# Shaping a Minibinder for Fungal V-type Proton ATPase Subunit F

A phenylalanine near the C-terminus of fungal V-type proton ATPase subunit F offers a binder a broad aromatic surface. It belongs to a helix rich in leucine and valine, and the binding site on this target extends from there across neighboring strands and loops.

The target sequence is: MSGGAALQKDRNYIAVIGDEDSVTGLLLAGIGHVNQQQKRNFLVVDAKTPLGTIEDAFIEYTKRKDIAIILINQHVAEDIRELVDSHNAAFPAVLEIPSKDHPYDPEKDSVLKRVRRLFGE

The starting design is a helical minibinder of 70 residues: SELEEMNVVLGAHIAVHSMEAAQRDPSGLSFEEASERHARRKVYSGEFDLTDAQEDEVMEEVLEAFEFRQ

Co-folded model of the target and the binder:
Amino acid sequence: MSGGAALQKDRNYIAVIGDEDSVTGLLLAGIGHVNQQQKRNFLVVDAKTPLGTIEDAFIEYTKRKDIAIILINQHVAEDIRELVDSHNAAFPAVLEIPSKDHPYDPEKDSVLKRVRRLFGE
Amino acid sequence: SELEEMNVVLGAHIAVHSMEAAQRDPSGLSFEEASERHARRKVYSGEFDLTDAQEDEVMEEVLEAFEFRQ
């Protein structure tokens, strides 16, 4: 088994931070299951959501040992870019995704930037 | 190792983006089949400057990521 076996064994959840369409679509696909007896694994963000609420959810999810992946709309990640880019641990993996109203820019993606540095250009 | 961790992260990245593409895929393929087709296209595109061996390793991580959500 490669990597940190305890981290991989204990990380069973996907968290989602994004707009209503993205969160709803991912939950319908079975990603980011909600458990009424456990903490929520998602935050729905709209134009009125305070920046601090977004930051707090991201920080909480990065500290949880049961979360393997954080999915975040790229436009939301831009609002907290310093936090997203400062997260250098492999787990939880922070993955930037597009939304219907905000096209995805691969040049800004934190994962792809790390890949390009590792493999060189 | 840093390389192994990056393979896992890149694999997860490709898996998620491929599943999103599969949701909009008009072909007659199942969701699983469309997801894998989009993922293979992406991994083997040459976009990431991977060696042939690295492409295969990343593809293995993509397939593991598909199984993770189940």
């Amino acid at each position: 088994m490669s990597g940190g076996a305890a981290l991989q064994k204990d990380r069973n959840y996907i968290a989602v931070i994004g707009d209503e369409d993205s969160v709803t679509g991912l939950l319908l696909a079975g990603i980011g299951h909600v458990n009424q007896q456990q903490k929520r694994n998602f935050l729905v963000v709209d134009a009125k959501t305070p920046l601090g609420t977004i930051e707090d959810a991201f920080i909480e999810y990065t500290k949880r040992k049961d979360i393997a992946i954080i999915l975040i709309n790229q436009h939301v990640a831009e609002d907290i870019r310093e936090l997203v880019d400062s997260h250098n641990a492999a787990f939880p993996a922070v993955l930037e995704i597009p939304s219907k109203d905000h096209p995805y820019d691969p040049e800004k993606d934190s994962v792809l930037k790390r890949v390009r540095r590792l493999f060189g250009e | 190792s840093e390389l192994e961790e990056m393979n896992v992260v890149l694999g997860a990245h490709i898996a998620v983006h491929s599943m999103e593409a599969a949701q909009r895929d008009p072909s007659g393929l199942s969701f699983e089949e469309a997801s894998e087709r989009h993922a293979r296209r992406k991994v083997y595109s040459g976009e990431f400057d991977l060696t042939d061996a690295q492409e295969d390793e990343v593809m293995e991580e993509v397939l593991e990521a598909f199984e993770f959500r189940q």

Every structure and every judgment about binding here comes from computation rather than experiment. Each step makes one or two substitutions in the parent sequence, meaning the best design so far, and compares the variant with it.

## Step 1. Position 5

Methionine in place of Glu5, in the binder's first helix, scores below the parent sequence. The glutamate rests against target Ala90, whereas the variant cannot be placed reliably on the target. Methionine has a similar length but no charge, so the lost carboxylate may matter. Glu5 stays.

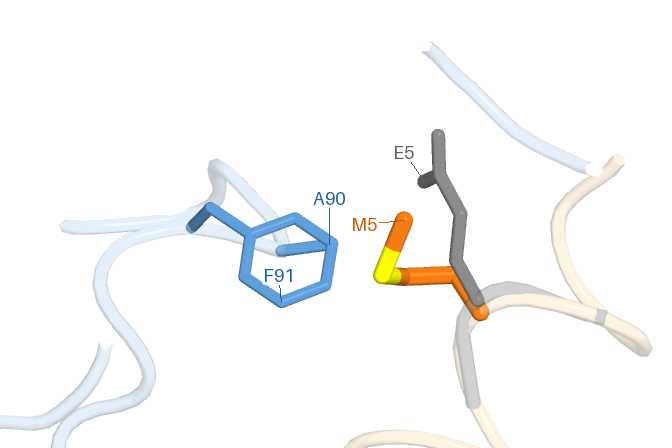
Methionine (orange) in place of Glu5 (gray), overlaid on the parent's pose, with target Ala90 and Phe91 in blue. In every panel, a dashed line is a polar contact in that particular model; the discussion ignores those that don't recur across predictions.

## Step 2. Position 13

Isoleucine in place of His13, midway along the first helix, is predicted to be harmful and is dropped. Histidine lies against target Leu112, but the variant's position is uncertain. A branched aliphatic group may be a poor replacement for a compact, polar ring.

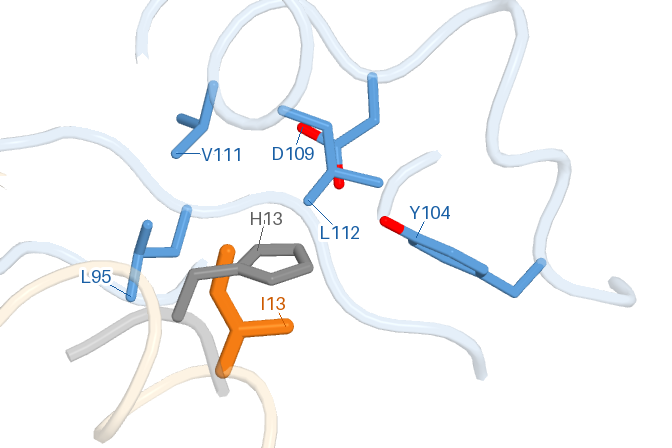
Isoleucine in place of His13, with target Leu95, Tyr104, Asp109, Val111 and Leu112.

## Step 3. Position 17

With tyrosine in place of His17, one turn farther along, the design comes out behind in the prediction. Histidine hydrogen-bonds to the backbone of target Glu96 and touches target Tyr104. The variant has no dependable model, though a longer side chain could plausibly miss that bond. His17 remains.

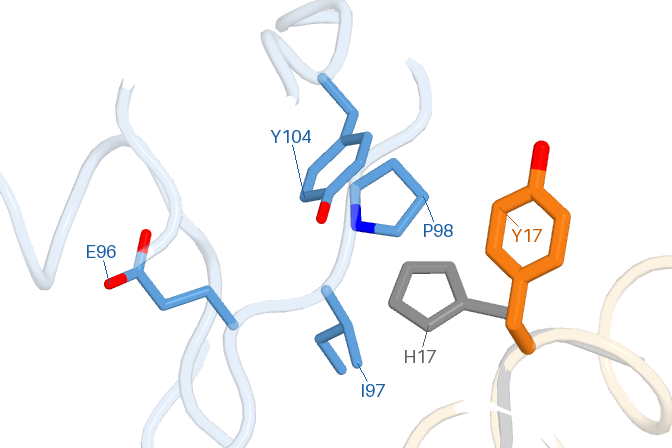
Tyrosine in place of His17, overlaid on the parent's pose, with target Glu96, Ile97, Pro98 and Tyr104.

## Step 4. Position 54

The variant with tryptophan in place of Gln54, in the third helix, is expected to be a weaker binder and is set aside. Glutamine only grazes target Phe119. A large ring might seem a good way to extend that contact, but no reliable arrangement emerges, leaving the cause unclear.

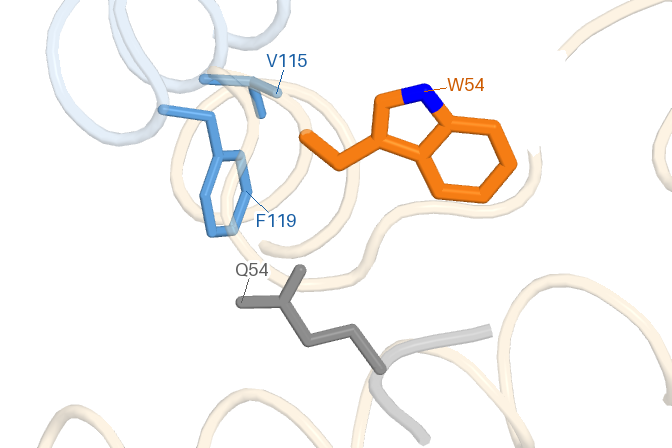
Tryptophan in place of Gln54, overlaid on the parent's pose, with target Val115 and Phe119.

## Step 5. Position 5

Lysine in place of Glu5 scores below the parent sequence and is not kept. Whether lysine preserves the contact with target Ala90 is unknown, because the modelled complex is uncertain. Reversing the charge, like removing it, fits a preference for an acidic residue here.

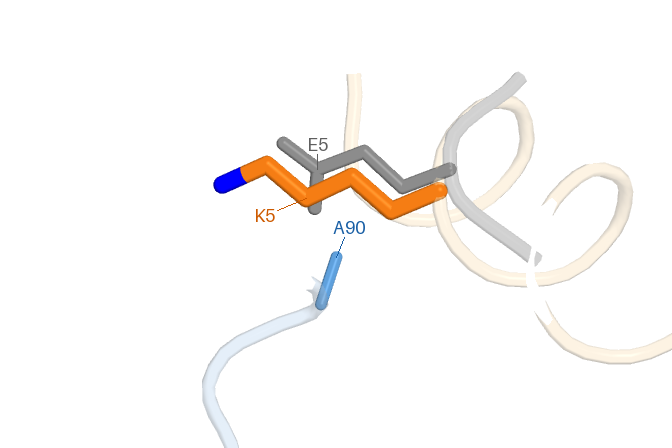
Lysine in place of Glu5, overlaid on the parent's pose, with target Ala90.

## Step 6. Position 13

Tyrosine in place of His13 is predicted to be harmful. The histidine contact with target Leu112 gives way to an uncertain placement. Since both an aliphatic and a larger aromatic replacement fall short, histidine's particular size and polarity probably matter, and it stays.

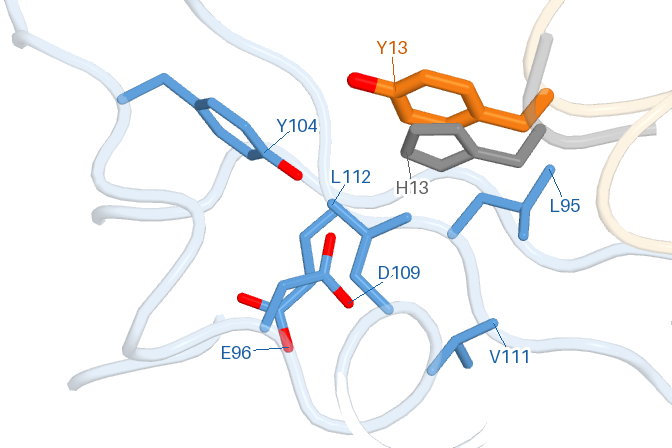
Tyrosine in place of His13, with target Leu95, Tyr104, Asp109 and Leu112.

## Step 7. Position 68

Aspartate in place of Phe68, late in the third helix, scores about level with the parent sequence. The ring lies against target Arg11, Asn12, Ile14 and Ala68, so the contacts do not explain why its removal costs nothing evident. The variant's placement is doubtful, and Phe68 is retained.

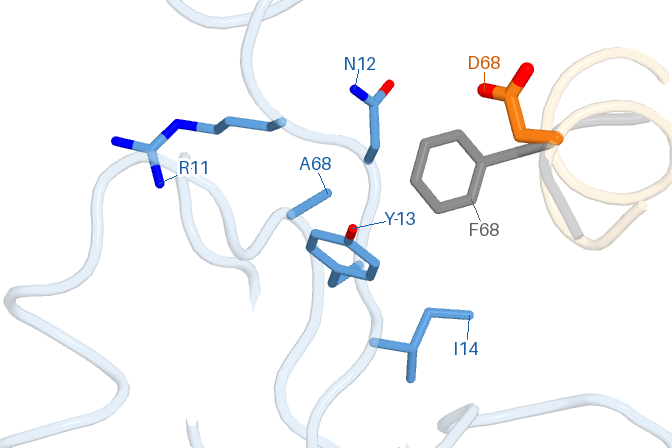
Aspartate in place of Phe68, overlaid on the parent's pose, with target Arg11, Asn12, Ile14 and Ala68.

## Step 8. Position 2

Asparagine in place of Glu2, at the start of the first helix, comes out behind in the prediction. Glutamate touches target Leu118, while the variant yields no trustworthy contacts. Either shorter reach or lost charge could be responsible. The starting design remains the parent sequence.

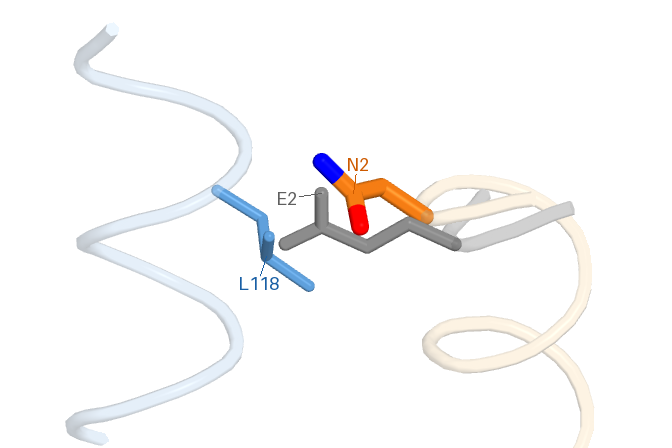
Asparagine in place of Glu2, with target Leu118.

## Step 9. Position 20

With leucine in place of Glu20, in the first helix, the design is expected to be a much stronger binder. Glutamate merely brushes target Ile97 and Pro98, whereas leucine settles against Ile97. Binder His13 also gains contact with target Val111, while binder Val9 loses target Ala93. The likely benefit is that a nonpolar patch now meets a nonpolar side chain instead of a charge that is costly to bury. Leu20 is carried forward.

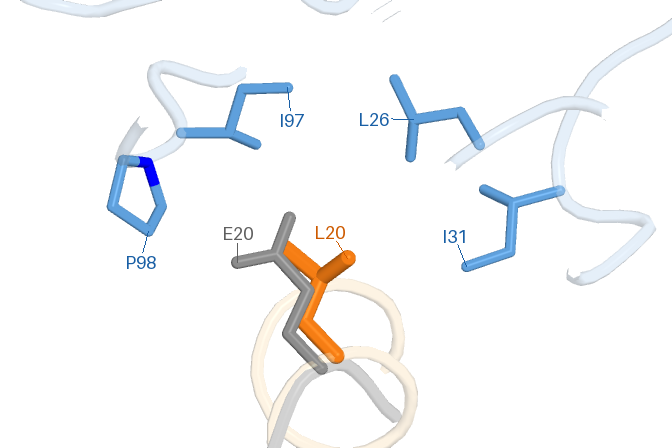
Leucine in place of Glu20, with target Leu26, Ile31, Ile97 and Pro98.

## Step 10. Position 5

Tryptophan in place of Glu5 scores far below the new parent sequence and is discarded. It keeps the contact with target Ala90, adds a hydrogen bond to that residue's backbone and reaches target Arg114. However, although binder Val9 regains target Ala93, binder Val9, His13 and Val16 lose target Ala90, Val111 and Leu95, respectively. Besides removing the charge, the bulky ring may shift the helix.

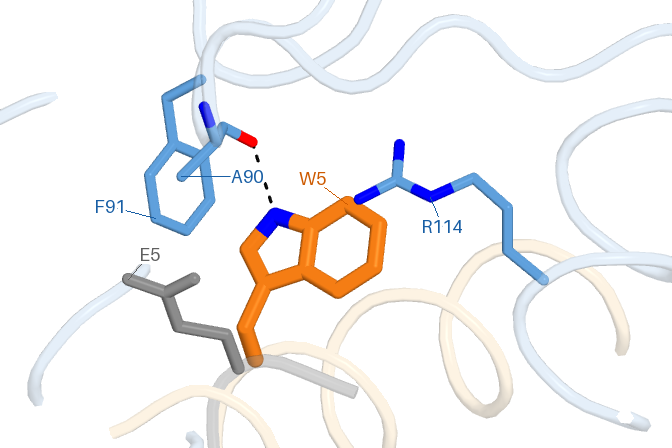
Tryptophan in place of Glu5, with target Ala90, Phe91 and Arg114.

## Step 11. Position 5

Arginine in place of Glu5 is predicted to be very harmful. It still touches target Ala90, but binder His13 loses target Val111. All four replacements remove a negative charge, so Glu5 may complement nearby target Arg114, although no salt bridge is modelled. Glutamate stays.

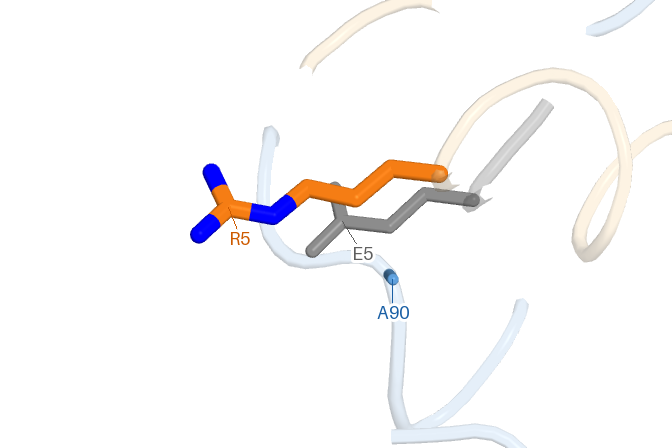
Arginine in place of Glu5, with target Ala90.

## Step 12. Positions 3 and 7

Lysine in place of Leu3 and leucine in place of Asn7, both in the first helix, come out far ahead in the prediction. Lysine keeps the contacts with target Leu118 and Phe119, presumably through its hydrocarbon stem. Leu7 meets target Phe119, where asparagine has no consistent partner. Binder His13 gains contact with target Leu95 and hydrogen bonds to target Tyr104 and Asp109, while binder Met6 loses target Val115.

Better coverage of the aromatic ring is a plausible explanation, but neither substitution is tested alone. Both enter the parent sequence.

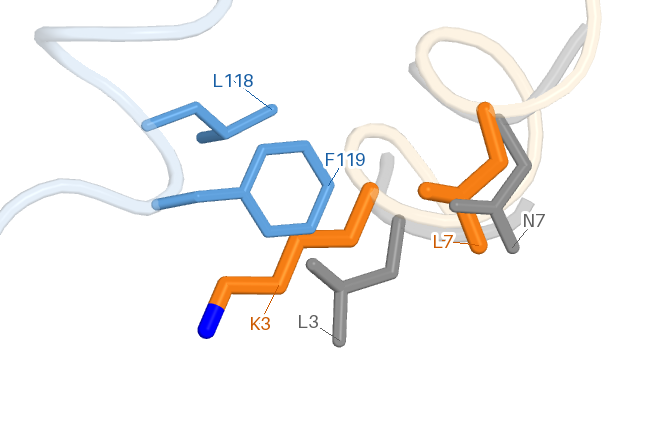
Lysine in place of Leu3 and leucine in place of Asn7, with target Leu118 and Phe119.

## Step 13. Positions 48 and 61

With isoleucine in place of Phe48, in a loop, and tryptophan in place of Glu61, in the third helix, the design is expected to be a much weaker binder. Position 48 nearly loses its contact with target Val115. Position 61 gives up hydrogen bonds to the backbone of target Gly3 and Gly4, and binder Glu64 loses its bond to target Ser2. Either substitution could be responsible, and neither is kept.

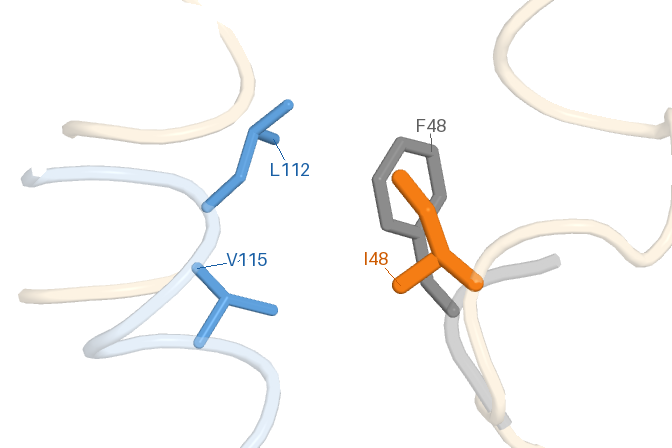
Isoleucine in place of Phe48, with target Leu112 and Val115.

## Step 14. Position 23

Threonine in place of Gln23, late in the first helix, is predicted to be harmless. Contact with target Ala29 survives, but the hydrogen bond to the backbone of target Gly25 disappears, as does that between binder Glu64 and target Ser2. These bonds seem to contribute little. With no gain, Gln23 stays.

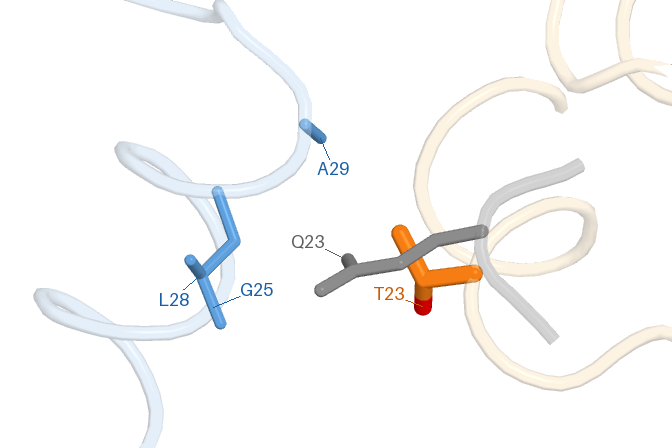
Threonine in place of Gln23, with target Gly25, Leu28 and Ala29.

## Step 15. Position 6

Alanine in place of Met6, in the first helix, scores about the same as the parent sequence, which is retained. Methionine lies against target Arg114 and Leu118, which alanine hardly reaches. Binder His13 also loses target Leu95 and its bonds to target Tyr104 and Asp109, a reason not to credit those contacts with the gain in step 12.

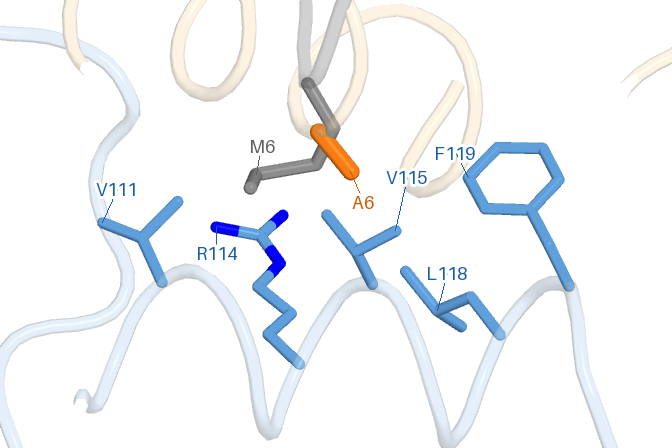
Alanine in place of Met6, with target Arg114, Val115, Leu118 and Phe119.

## Step 16. Positions 6 and 57

Aspartate in place of Met6, with methionine in place of Glu57 in the third helix, comes out far behind in the prediction. Asp6 keeps methionine's partners, adds target Phe119 and forms a salt bridge with target Arg114. Position 57 goes from grazing target Met1 to no stable contact. Binder Glu2 loses target Leu118, and binder His13 loses target Leu95 and Tyr104. A charge beside nonpolar residues may cost more than the salt bridge returns, but the two substitutions' effects cannot be separated. Both are dropped.

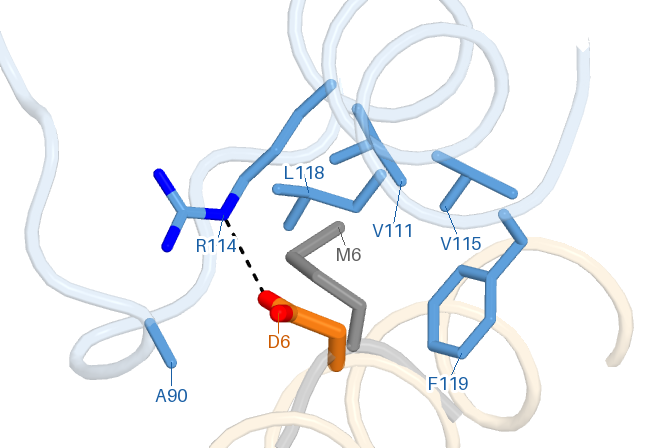
Aspartate in place of Met6, with target Arg114, Val115, Leu118 and Phe119.

## Step 17. Position 10

Tryptophan in place of Leu10, in the first helix, scores below the parent sequence. It keeps target Val115 and adds target Leu112, while the binder loop gains contacts with target Arg116 and Phe119. Yet binder Gln54 and Glu64 lose target Phe119 and Ser2, respectively. The larger ring may disturb the overall fit, and Leu10 remains.

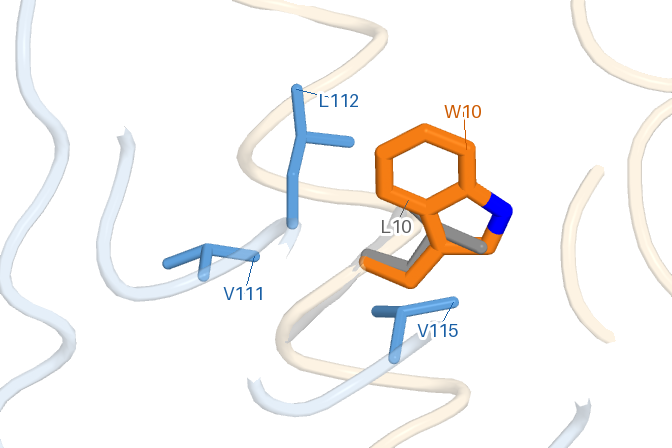
Tryptophan in place of Leu10, with target Val111, Leu112 and Val115.

## Step 18. Positions 9 and 64

Serine in place of Val9, in the first helix, and isoleucine in place of Glu64, in the third, are together predicted to be harmful. Valine nestles among target Ala90, Ala93 and Val111, whereas serine makes only glancing contacts. Isoleucine cannot keep the hydrogen bond to target Ser2. Target Leu95 passes from binder His13 to binder Ala12, and His13 loses its hydrogen bonds. Lost nonpolar packing may contribute, though it is not isolated. Neither substitution is adopted.

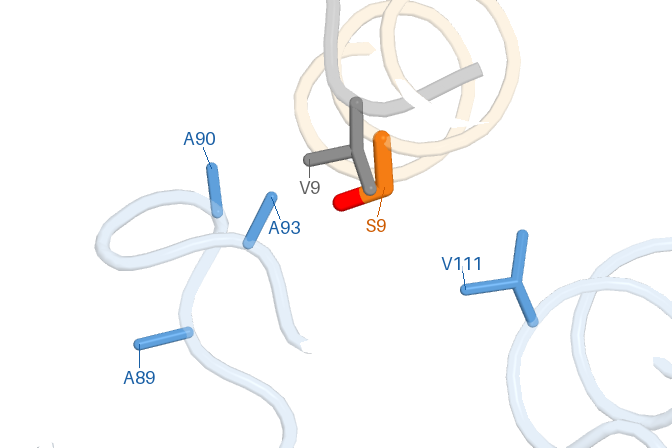
Serine in place of Val9, with target Ala89, Ala90, Ala93 and Val111.

## Step 19. Position 69

Leucine in place of Arg69, at the end of the third helix, scores above the parent sequence and is kept. Arginine touches target Gly30, while leucine lies against target Ile14 and makes a backbone-to-backbone hydrogen bond with target Gly32. Binder Phe68 gains target Ile69, although binder His13 loses target Leu95 and binder Glu64 loses target Ser2. A nonpolar side chain probably seats this helix end better on the target's strands.

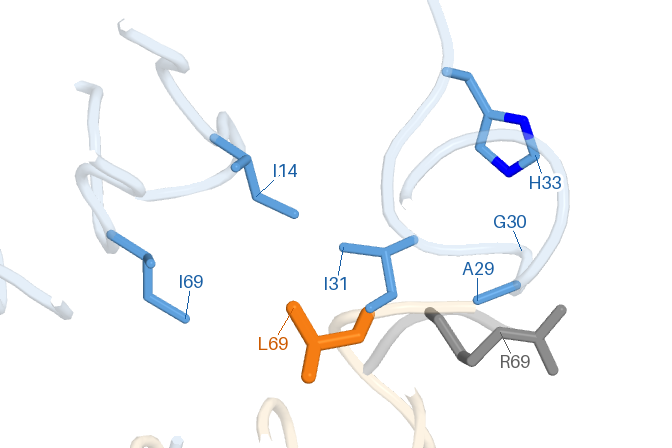
Leucine in place of Arg69, with target Ile14, Gly30, Ile31, His33 and Ile69.

## The best design

The design from step 19 scores far above the start and has a confidently predicted interface. It carries four substitutions: Lys3, Leu7, Leu20 and Leu69.

Its sequence is: SEKEEMLVVLGAHIAVHSMLAAQRDPSGLSFEEASERHARRKVYSGEFDLTDAQEDEVMEEVLEAFEFLQ

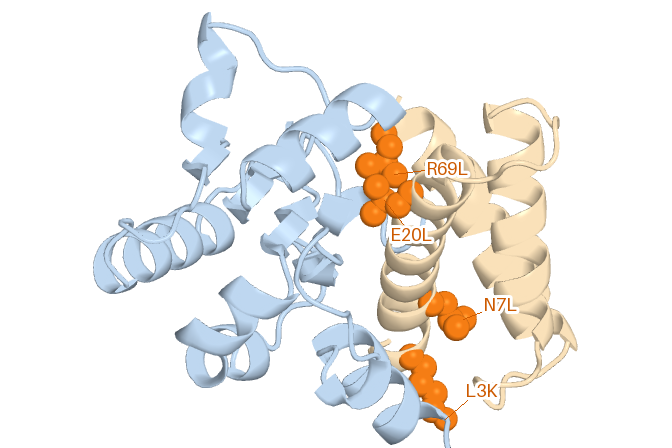
The whole final complex, with the target pale blue, the binder pale orange and side chains that differ from the start as orange spheres.

## What this target wants from a binder

The predictions favor a first helix that presents medium-sized nonpolar side chains. Binder Leu20 meets target Ile97, and binder Leu7, tested only alongside Lys3, covers target Phe119. Between them, binder Val9, Leu10 and Val16 meet target Val111, Val115 and Leu95. Away from this helix, binder Leu69 adds packing against target Ile14, and binder Phe48 rests on target Val115.

They also favor keeping certain polar binder residues: histidines at 13 and 17, whose compact rings can both pack and hydrogen-bond, and glutamates at 2 and 5. Binder positions 6 and 23 are more forgiving, accepting alanine and threonine, respectively.

The predictions argue against glutamate at binder position 20, tryptophan at 10 or 54, tyrosine at 13 or 17, and loss of the acid at 5. Aspartate at 6, serine at 9 and isoleucine at 48 are suspect, though each is tested only in a pair. Overall, they favor matching each patch in size and polarity over adding bulk for extra contacts.